Student: An arginine near the target's C terminus lies against two aromatic rings of this antibody Fv. The target is a DUF4365 domain-containing protein from Methylobacteriaceae.

Target sequence: MISENWSSVSPQQIGQIAEYIARIEFAKQGFSIYIPEVDDRGVDLLIHRDDTGYVKVQVKSLRGTGYVFMRKKHFKPAPDLALCLIVFSGPSFEMFFIPSTRWLTPCGVFRDNDYPEGISAPEYGINLSRKI

Starting design: VH: QVQLVQSGAEVKKPGSSVKVSCKASGYEFKDYFIHWVRQAPGQGLEWIGWILAFVNSAEYNEKFKGKATITADESTNTAYMELSSLRSEDTAVYYCARDDGNTDFAYWGQGTLVTVSS VL: DIQMTQSPSTLSASVGDRVTITCRSSQSIIDEYGNNLLEWYQQKPGKAPKLLIYKGSTLQSGVPARFSGSGSGTEFTLTISSLQPDDFATYYCFQDFGTDLTFGQGTKVEVK

Predicted structure:
């Protein structure tokens, strides 16, 4: 049994672990999983099951509470696009599958930020930390 | 449409505990923060803490750590605040309130009077 | 811990008066995006508070235009340009910049 010590794991390593977790969890739910060969626009995997169409999935992760975002140029709400959010809590995690269409009516934790002052690029987000 | 309906007034003895409920309706319960705020008779407002049911995580004002416990039940769309080891100083109206992303207390429950007396 | 100090504690006024309430924070409450993380609430006896102003100066939907908020950093002002009978209440400022969220002690606006 491998020890689950997260204190020495980098943000990039946590992101990679989240992608592996998402693949495993989708496989366990009976999805076929396709990995984009050349995709540098934020889509980490494509999933399919007989009772669904093909869905593009972007994977994001958090340790506990916090904010994750997707740049609007690469995350445009559509029926075939979803966010897979992995939230780590100590040695465990929780996975949330969130259709991108949730951001067509942003409210609560679902954020829509254009940053008209130009301090950041336009983004959609999910804020699990109260701050922003 | 957004409503927060709290449980009724409570009269408690020192040393006991109380659990106040806040039933939410008219929105997706897990997607918003629920805060608890108290107001002693004739006094100002005091923030106790918040919960986000989305990740079942709560944060507390340092003053209330070990005193208050905030929980949520997504199946009933209800937030709870429990106070332990009650003292007369805990006599107050307790409010729940929901954020709207830009503000912390956009919608308020009606308040619950908790009276602690011997 | 950020302390919020309001002045005055009590204010006597008549309908039609211009009313000004000051709130001072013990440290700057501007976030990295330039937002003042300050809110103003109105409370009448026996009622829950009602949001008036957020981000220092933005008027909440449905709040009369006679209410305005100004200031930045550590000093903030709520102004009622022409006091109406409905405005006799207690007003609280509130900050959500810190880890502990805090209210001012309140300002009671009462009939002269």
């Amino acid at each position: 049994m491998i020890s689950e010590n997260w204190s020495s794991v980098s943000p990039q390593q946590i992101g990679q672990i989240a992608e592996y977790i998402a693949r495993i969890e989708f496989a366990k739910q009976g999805f076929s999983i396709y990995i984009p060969e050349v995709d540098d626009r934020g889509v980490d995997l494509l999933i399919h099951r007989d009772d669904t169409g093909y869905v593009k999935v972007q994977v994001k992760s958090l340790r506990g509470t916090g904010y994750v975002f997707m740049r609007k140029k690469h995350f445009k709400p559509a029926p075939d696009l979803a966010l897979c959010l992995i939230v780590f809590s100590g040695p465990s995690f929780e996975m949330f599958f969130i259709p991108s269409t949730r951001w067509l009516t942003p409210c609560g934790v679902f954020r829509d930020n254009d940053y008209p002052e130009g301090i950041s690029a336009p983004e959609y987000g999910i804020n699990l930390s109260r701050k922003i | 449409q957004v409503q927060l309906v709290q449980s009724g007034a409570e009269v408690k003895k020192p040393g006991s505990s109380v659990k106040v409920s806040c039933k939410a309706s008219g929105y997706e319960f897990k997607d918003y923060f629920i805060h608890w705020v108290r107001q002693a008779p004739g006094q100002g407002l005091e923030w106790i803490g918040w919960i986000l049911a989305f990740v079942n995580s709560a944060e507390y004002n340092e003053k209330f750590k070990g005193k208050a416990t905030i929980t949520a039940d997504e199946s009933t769309n209800t937030a709870y605040m429990e106070l332990s080891s009650l003292r007369s100083e805990d006599t107050a109206v307790y409010y729940c309130a929901r954020d709207d992303g830009n503000t912390d207390f956009a919608y308020w429950g009606q308040g619950t009077l908790v009276t602690v007396s011997s | 811990d950020i302390q919020m100090t309001q002045s005055p504690s009590t204010l006597s006024a008549s309908v039609g008066d211009r009313v000004t309430i000051t709130c001072r924070s013990s440290q700057s409450i501007i976030d990295e995006y330039g937002n003042n993380l300050l809110e103003w609430y109105q409370q009448k006896p026996g009622k829950a508070p009602k949001l008036l102003i957020y981000k220092g100066s933005t008027l909440q939907s449905g709040v009369p235009a006679r209410f305005s908020g100004s200031g930045s950093g550590t000093e903030f002002t709520l102004t009622i340009s022409s006091l109406q009978p409905d405005d006799f209440a207690t007003y609280y400022c509130f900050q959500d910049f810190g880890t502990d969220l805090t209210f001012g002690q309140g300002t009671k606006v009462e009939v002269k």

Tutor: Every structure and binding outcome here is predicted from a model, not measured. Numbering is sequential along each chain. HC and LC mark the antibody's heavy and light chains; unmarked residues are the target's.

Student: Step 1 changes HC aspartate 31 to isoleucine, HC tyrosine 32 to leucine, LC tyrosine 33 to arginine and LC threonine 99 to histidine. HC Asp31 pairs with Arg102, and HC Tyr32 touches Cys107 and Gly108.

Tutor: This is predicted to destabilize the complex, so the start remains the current lead. HC Ile31 keeps a backbone hydrogen bond to Val109 but loses the salt bridge. HC Leu32 makes no lasting contact, a plausible cause.

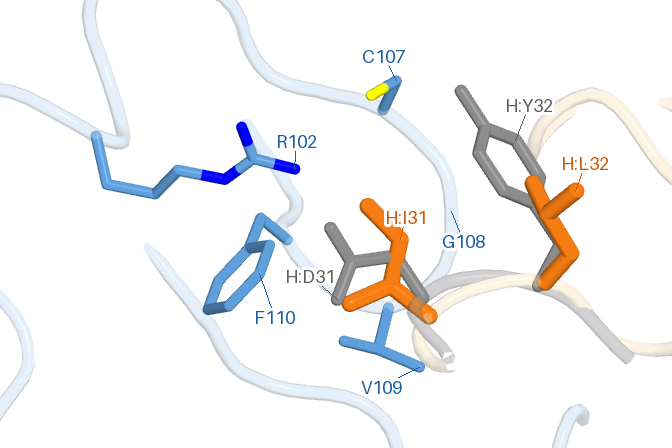
HC aspartate 31 to isoleucine and tyrosine 32 to leucine near Arg102 and Cys107, with old side chains gray, new ones orange and target residues blue. Only one of the repeated predictions is pictured each time, with dashes for its possible hydrogen bonds; some don't hold up in repeat predictions, and the text doesn't count them.

Student: Step 2 takes HC phenylalanine 33 to histidine, LC phenylalanine 97 to tryptophan and LC glycine 98 to tyrosine. HC Phe33 rests against Leu128, Ser129 and Arg130.

Tutor: Strong destabilization is predicted, with no reliable binding arrangement. Histidine may be too polar there.

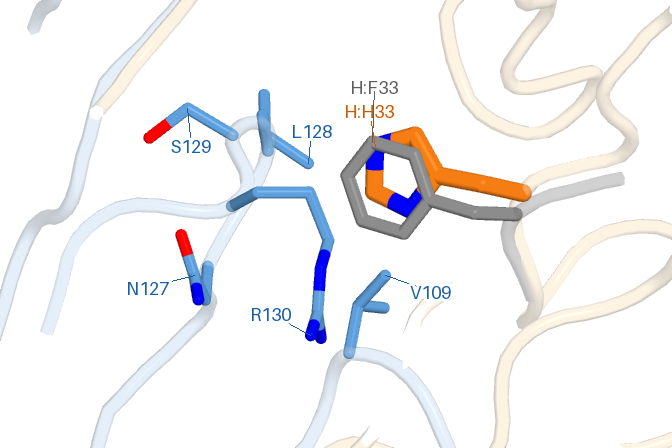
HC phenylalanine 33 to histidine near Leu128 and Arg130.

Student: Step 3 pairs HC aspartate 31 to glutamine, beside Arg102, with LC glycine 98 to tyrosine, where the glycine lacks a steady partner.

Tutor: The pair is predicted to destabilize the complex greatly. New contacts are uncertain, but replacing a flexible glycine could distort its loop.

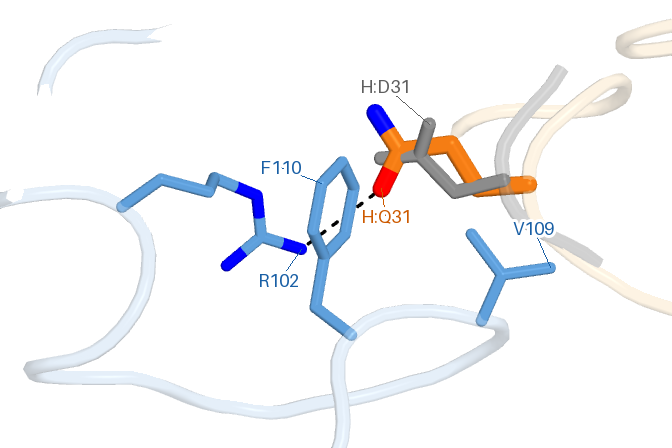
HC aspartate 31 to glutamine near Arg102 and Phe110.

Student: Step 4 changes HC tyrosine 32 to valine, HC phenylalanine 33 to glutamine and HC leucine 52 to tryptophan. That leucine touches Val109 and Leu128.

Tutor: They are predicted to destabilize it severely. Losing two rings while adding bulk elsewhere probably spoils the fit.

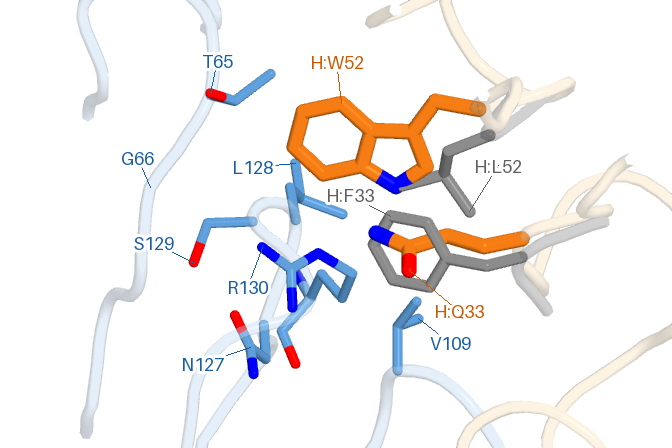
HC phenylalanine 33 to glutamine and leucine 52 to tryptophan, overlaid on the earlier pose near Val109 and Leu128.

Student: Step 5 makes HC phenylalanine 33 to isoleucine, beside Leu128, and LC tyrosine 33 to leucine, beside Tyr115 and Ile119.

Tutor: Predicted stability falls sharply, and no dependable pose emerges. Hydrophobicity alone may not replace a flat ring.

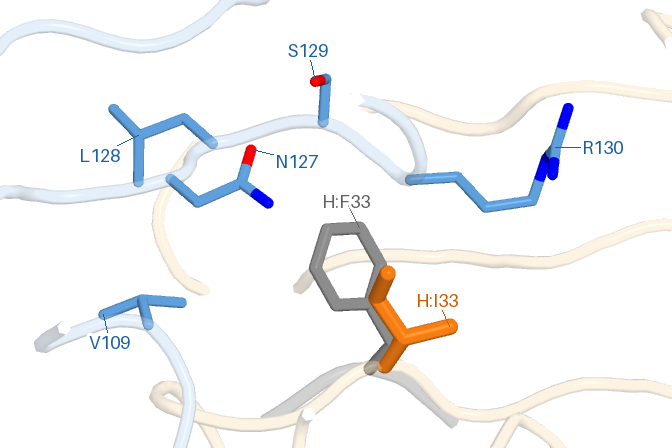
HC phenylalanine 33 to isoleucine near Leu128 and Arg130.

Student: Step 6 combines HC phenylalanine 54 to tryptophan, HC glycine 101 to alanine and LC phenylalanine 97 to leucine. HC Phe54 sits among Phe96, Val109, Phe110, Ile126 and Leu128; the glycine's backbone hydrogen-bonds to Arg111.

Tutor: This is predicted to destabilize the complex greatly. Tryptophan might crowd that hydrophobic patch, though no trustworthy structure shows it.

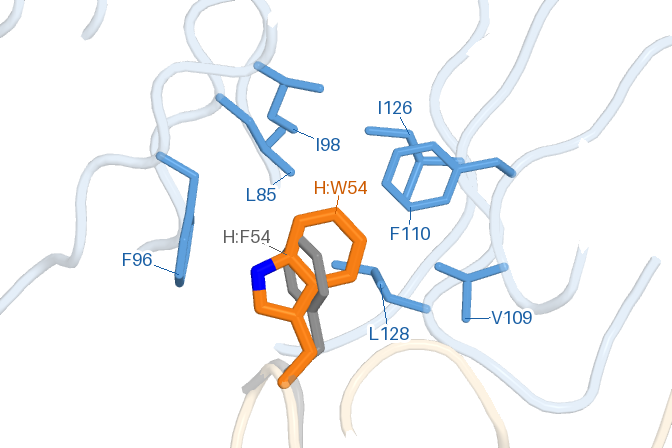
HC phenylalanine 54 to tryptophan near Phe96 and Phe110.

Student: Step 7 brings HC leucine 52 to tyrosine, HC serine 57 to aspartate and LC tyrosine 33 to arginine. The originals touch Val109, graze Thr65 and contact Tyr115, respectively.

Tutor: A large destabilization is predicted. Without a credible pose, contacts cannot explain it.

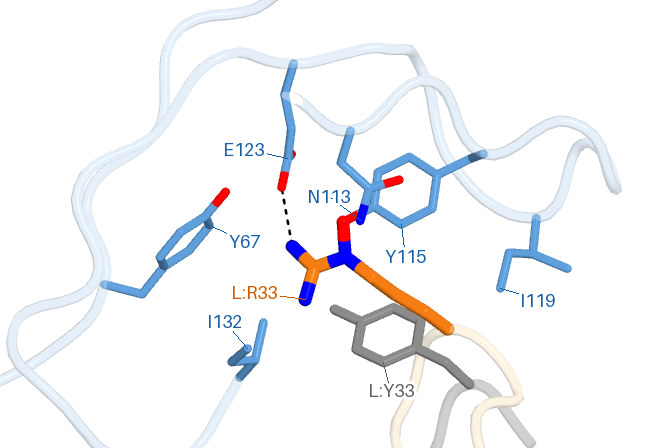
LC tyrosine 33 to arginine near Tyr115 and Ile119.

Student: Step 8 changes HC phenylalanine 33 to asparagine, HC phenylalanine 54 to leucine, LC threonine 99 to valine and LC leucine 101 to glutamate. Both rings touch Leu128, while LC Leu101 brushes Arg130.

Tutor: Together they are predicted to destabilize the complex severely. Losing HC Phe33 is a recurring suspect, but no mutation is isolated.

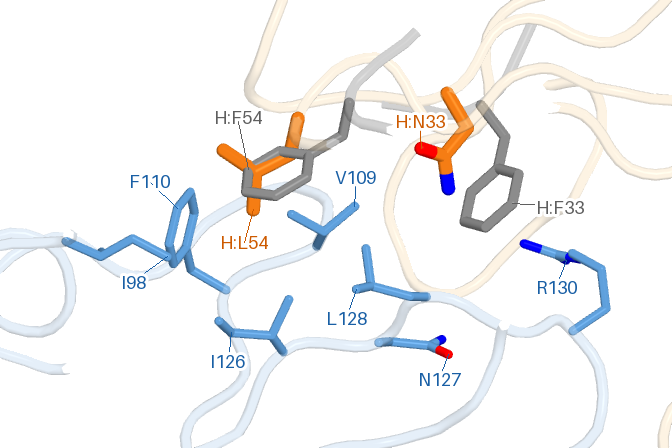
HC phenylalanine 54 to leucine and phenylalanine 33 to asparagine near Phe110 and Arg130.

Student: Step 9 takes HC phenylalanine 33 to methionine, HC valine 55 to phenylalanine, LC aspartate 96 to tryptophan and LC leucine 101 to isoleucine. The valine touches Val87 and Phe96; both LC residues skim Arg130.

Tutor: The modelled complex is far less stable, its arrangement unresolved. The missing ring or the added bulk could be responsible.

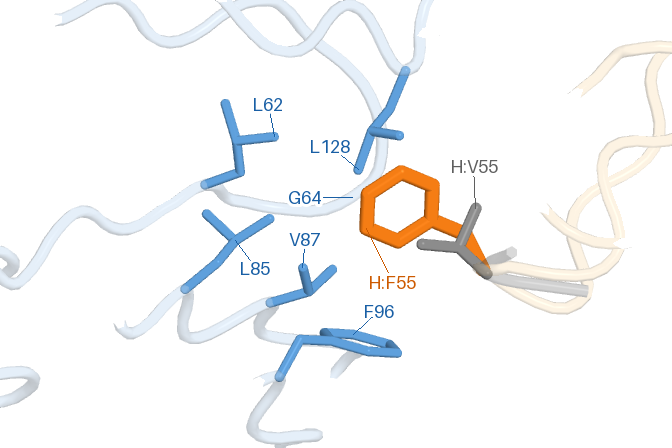
HC valine 55 to phenylalanine, overlaid on the earlier pose near Val87 and Phe96.

Student: Step 10 makes HC tyrosine 32 to histidine, HC leucine 52 to phenylalanine, HC aspartate 104 to isoleucine and LC tyrosine 33 to serine. Their respective neighbors include Gly108, Val109, Arg130 and Tyr115.

Tutor: These are predicted to destabilize the complex greatly, perhaps by disturbing several packing contacts at once.

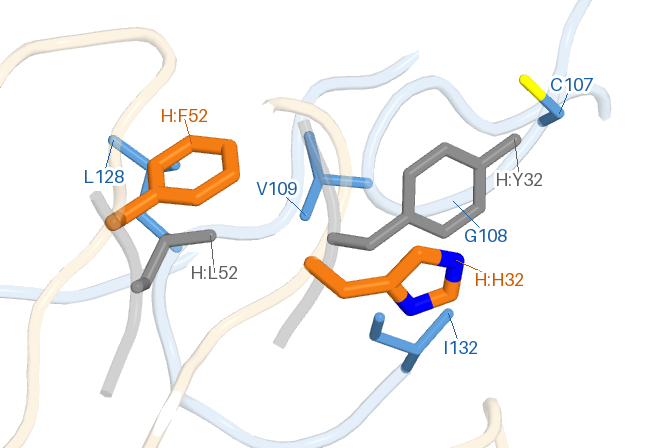
HC leucine 52 to phenylalanine and tyrosine 32 to histidine near Gly108 and Val109.

Student: What about step 11, HC phenylalanine 54 to tyrosine in the hydrophobic patch, with LC leucine 101 to tryptophan beside Arg130?

Tutor: Predicted stability is essentially unchanged, so the start stays the current lead. HC Tyr54 keeps Phe96, Phe110 and Ile126 but loses Val109 and Leu128, while LC Trp101 leans on Arg130. Gains and losses may cancel.

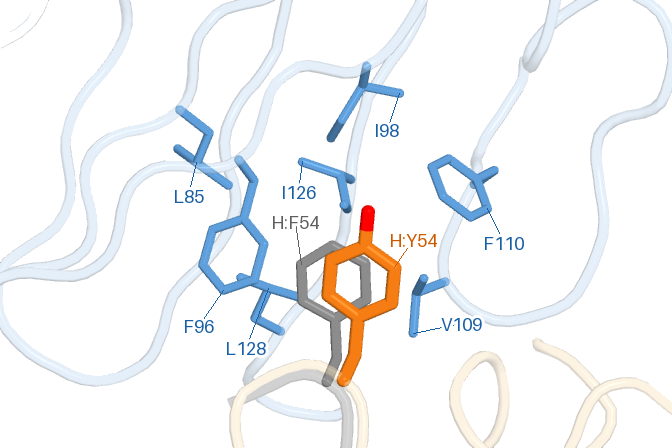
HC phenylalanine 54 to tyrosine near Phe96, Phe110 and Ile126.

Student: Step 12 pairs HC phenylalanine 33 to tyrosine, against Arg130, with LC tyrosine 33 to isoleucine, against Tyr115 and Ile119.

Tutor: Strong destabilization is predicted, leaving the placement uncertain. Even an added hydroxyl may fit poorly, or the lost LC ring may matter.

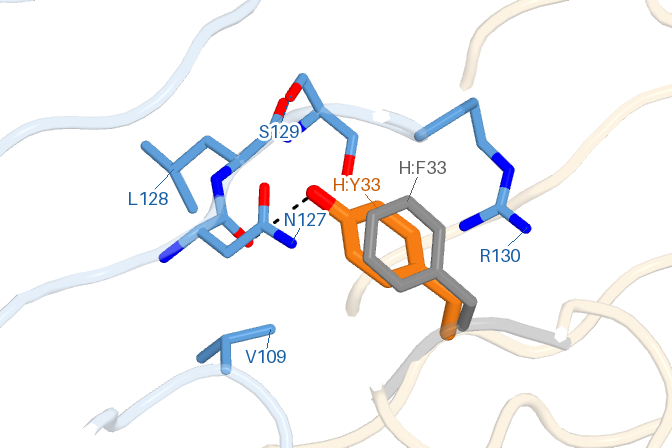
HC phenylalanine 33 to tyrosine near Leu128 and Arg130.

Student: Step 13 changes HC aspartate 31 to alanine, HC valine 55 to isoleucine, LC aspartate 96 to histidine and LC leucine 101 to glutamate. HC Asp31 pairs with Arg102, the valine touches Phe96, and both LC residues graze Arg130.

Tutor: This is predicted to stabilize the complex and becomes the current lead. LC Glu101 forms a salt bridge with Arg130, and HC Ile55 reaches Leu128. HC Ala31 keeps the backbone bond to Val109, while HC Glu28 takes over Arg102. The added charge pair probably helps, though all four mutations share the credit.

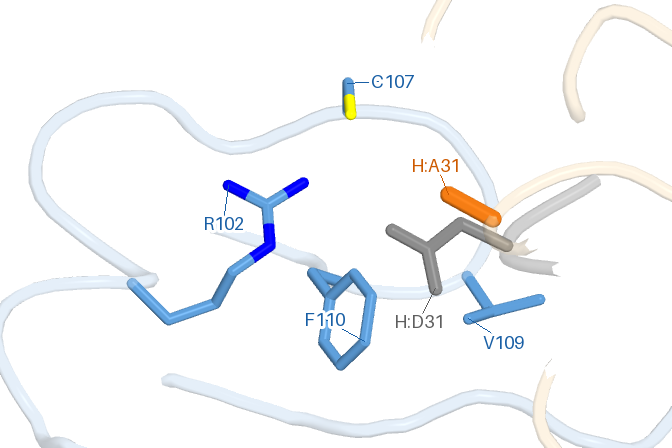
HC aspartate 31 to alanine near Arg102 and Val109.

Student: Step 14 adds HC leucine 52 to phenylalanine and LC glycine 98 to tryptophan. The leucine now touches just Val109; the glycine has no regular partner.

Tutor: They are predicted to destabilize the complex greatly. No pose is convincing, and either ring may be too bulky.

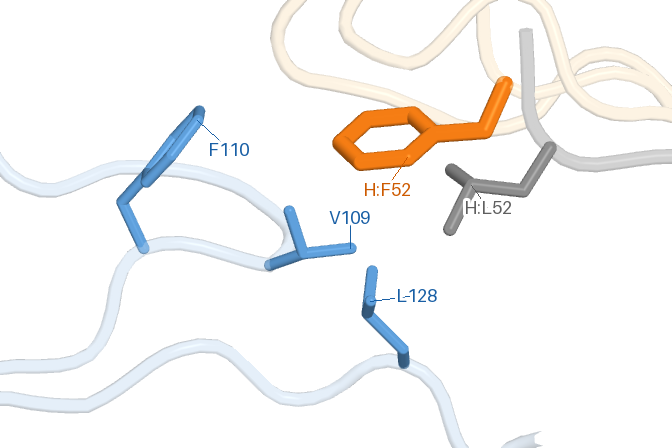
HC leucine 52 to phenylalanine near Val109 and Leu128.

Student: Step 15 takes HC leucine 52 to tyrosine, beside Val109, and LC glutamate 101 to arginine, at the Arg130 salt bridge.

Tutor: Predicted stability drops steeply, so neither is kept. Arginine would likely repel Arg130, and a ring at HC position 52 is again suspect.

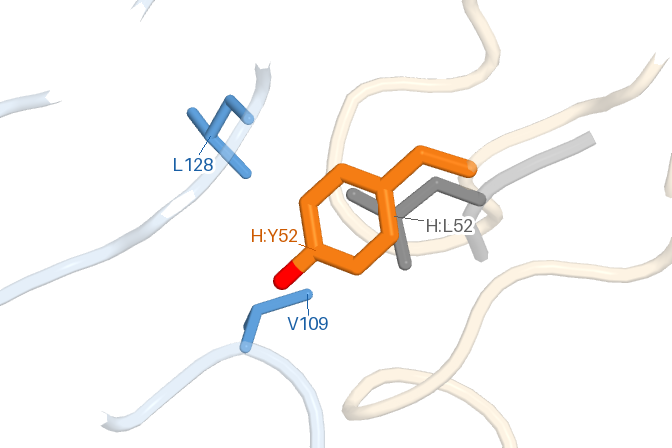
HC leucine 52 to tyrosine near Val109 and Leu128.

Student: Step 16 makes HC lysine 30 to aspartate, HC glycine 101 to aspartate and LC aspartate 31 to asparagine. The lysine has no persistent contact; the others brush Arg111 and Lys131, respectively.

Tutor: The trio is predicted to stabilize the complex and joins the current lead. HC Asp30 pairs with Arg102, HC Asp101 pairs with Arg111, and LC Asn31 hydrogen-bonds to the Lys131 backbone. Better charge matching plausibly outweighs the packing that HC Phe54 loses.

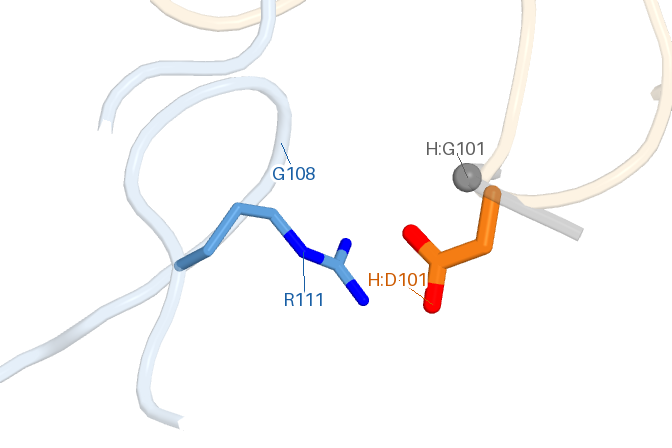
HC glycine 101 to aspartate near Gly108 and Arg111.

Student: Step 17 changes HC phenylalanine 54 to leucine and HC aspartate 104 to glycine. The ring now touches Ile98 and Phe110, and the aspartate pairs with Arg130.

Tutor: This is predicted to stabilize the complex, and both are kept. HC Leu54 retains Phe110, while HC Gly104 lets go of Arg130. HC Asp101 trades its Arg111 salt bridge for a hydrogen bond to the Gly108 backbone, and HC Asn102 bonds to the Ser129 backbone. Glycine may let the loop resettle, but the contacts don't clearly explain the gain.

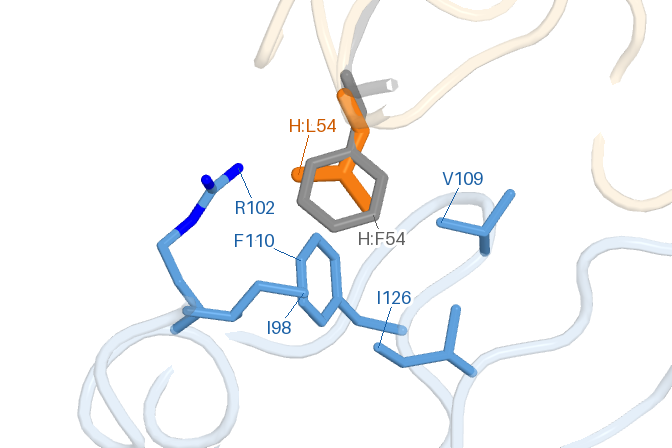
HC phenylalanine 54 to leucine near Ile98 and Phe110.

Student: Which design is best overall?

Tutor: The one carrying steps 13, 16 and 17, with a confidently modelled interface and far greater predicted stability than the start: VH: QVQLVQSGAEVKKPGSSVKVSCKASGYEFDAYFIHWVRQAPGQGLEWIGWILALINSAEYNEKFKGKATITADESTNTAYMELSSLRSEDTAVYYCARDDDNTGFAYWGQGTLVTVSS VL: DIQMTQSPSTLSASVGDRVTITCRSSQSIINEYGNNLLEWYQQKPGKAPKLLIYKGSTLQSGVPARFSGSGSGTEFTLTISSLQPDDFATYYCFQHFGTDETFGQGTKVEVK

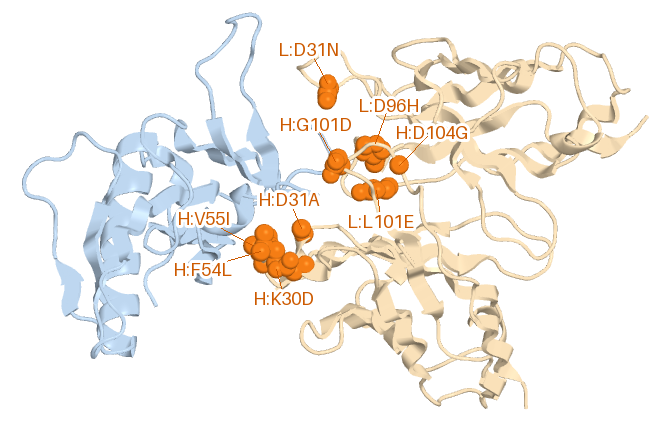
The final complex, with the target pale blue, the binder pale orange and mutated side chains as orange spheres.

Student: What does this target want from a binder?

Tutor: The predictions favor acidic side chains around a hydrophobic center. HC Glu28 and HC Asp30 meet Arg102, while HC Asp99 and LC Glu101 meet Arg130. They favor keeping the rings of HC Tyr32 against Cys107 and Gly108, and of HC Phe33 and HC Trp50 against Arg130. Alanine suffices for the backbone bond at HC position 31, and aliphatic side chains at HC positions 52, 54 and 55 cover Val109, Phe110, Phe96 and Leu128.

They disfavor replacing HC Tyr32, HC Phe33 or LC Tyr33, putting rings at HC position 52 or LC position 98, and placing positive charge opposite Arg130. Because the mutations always come in groups, each preference remains an inference.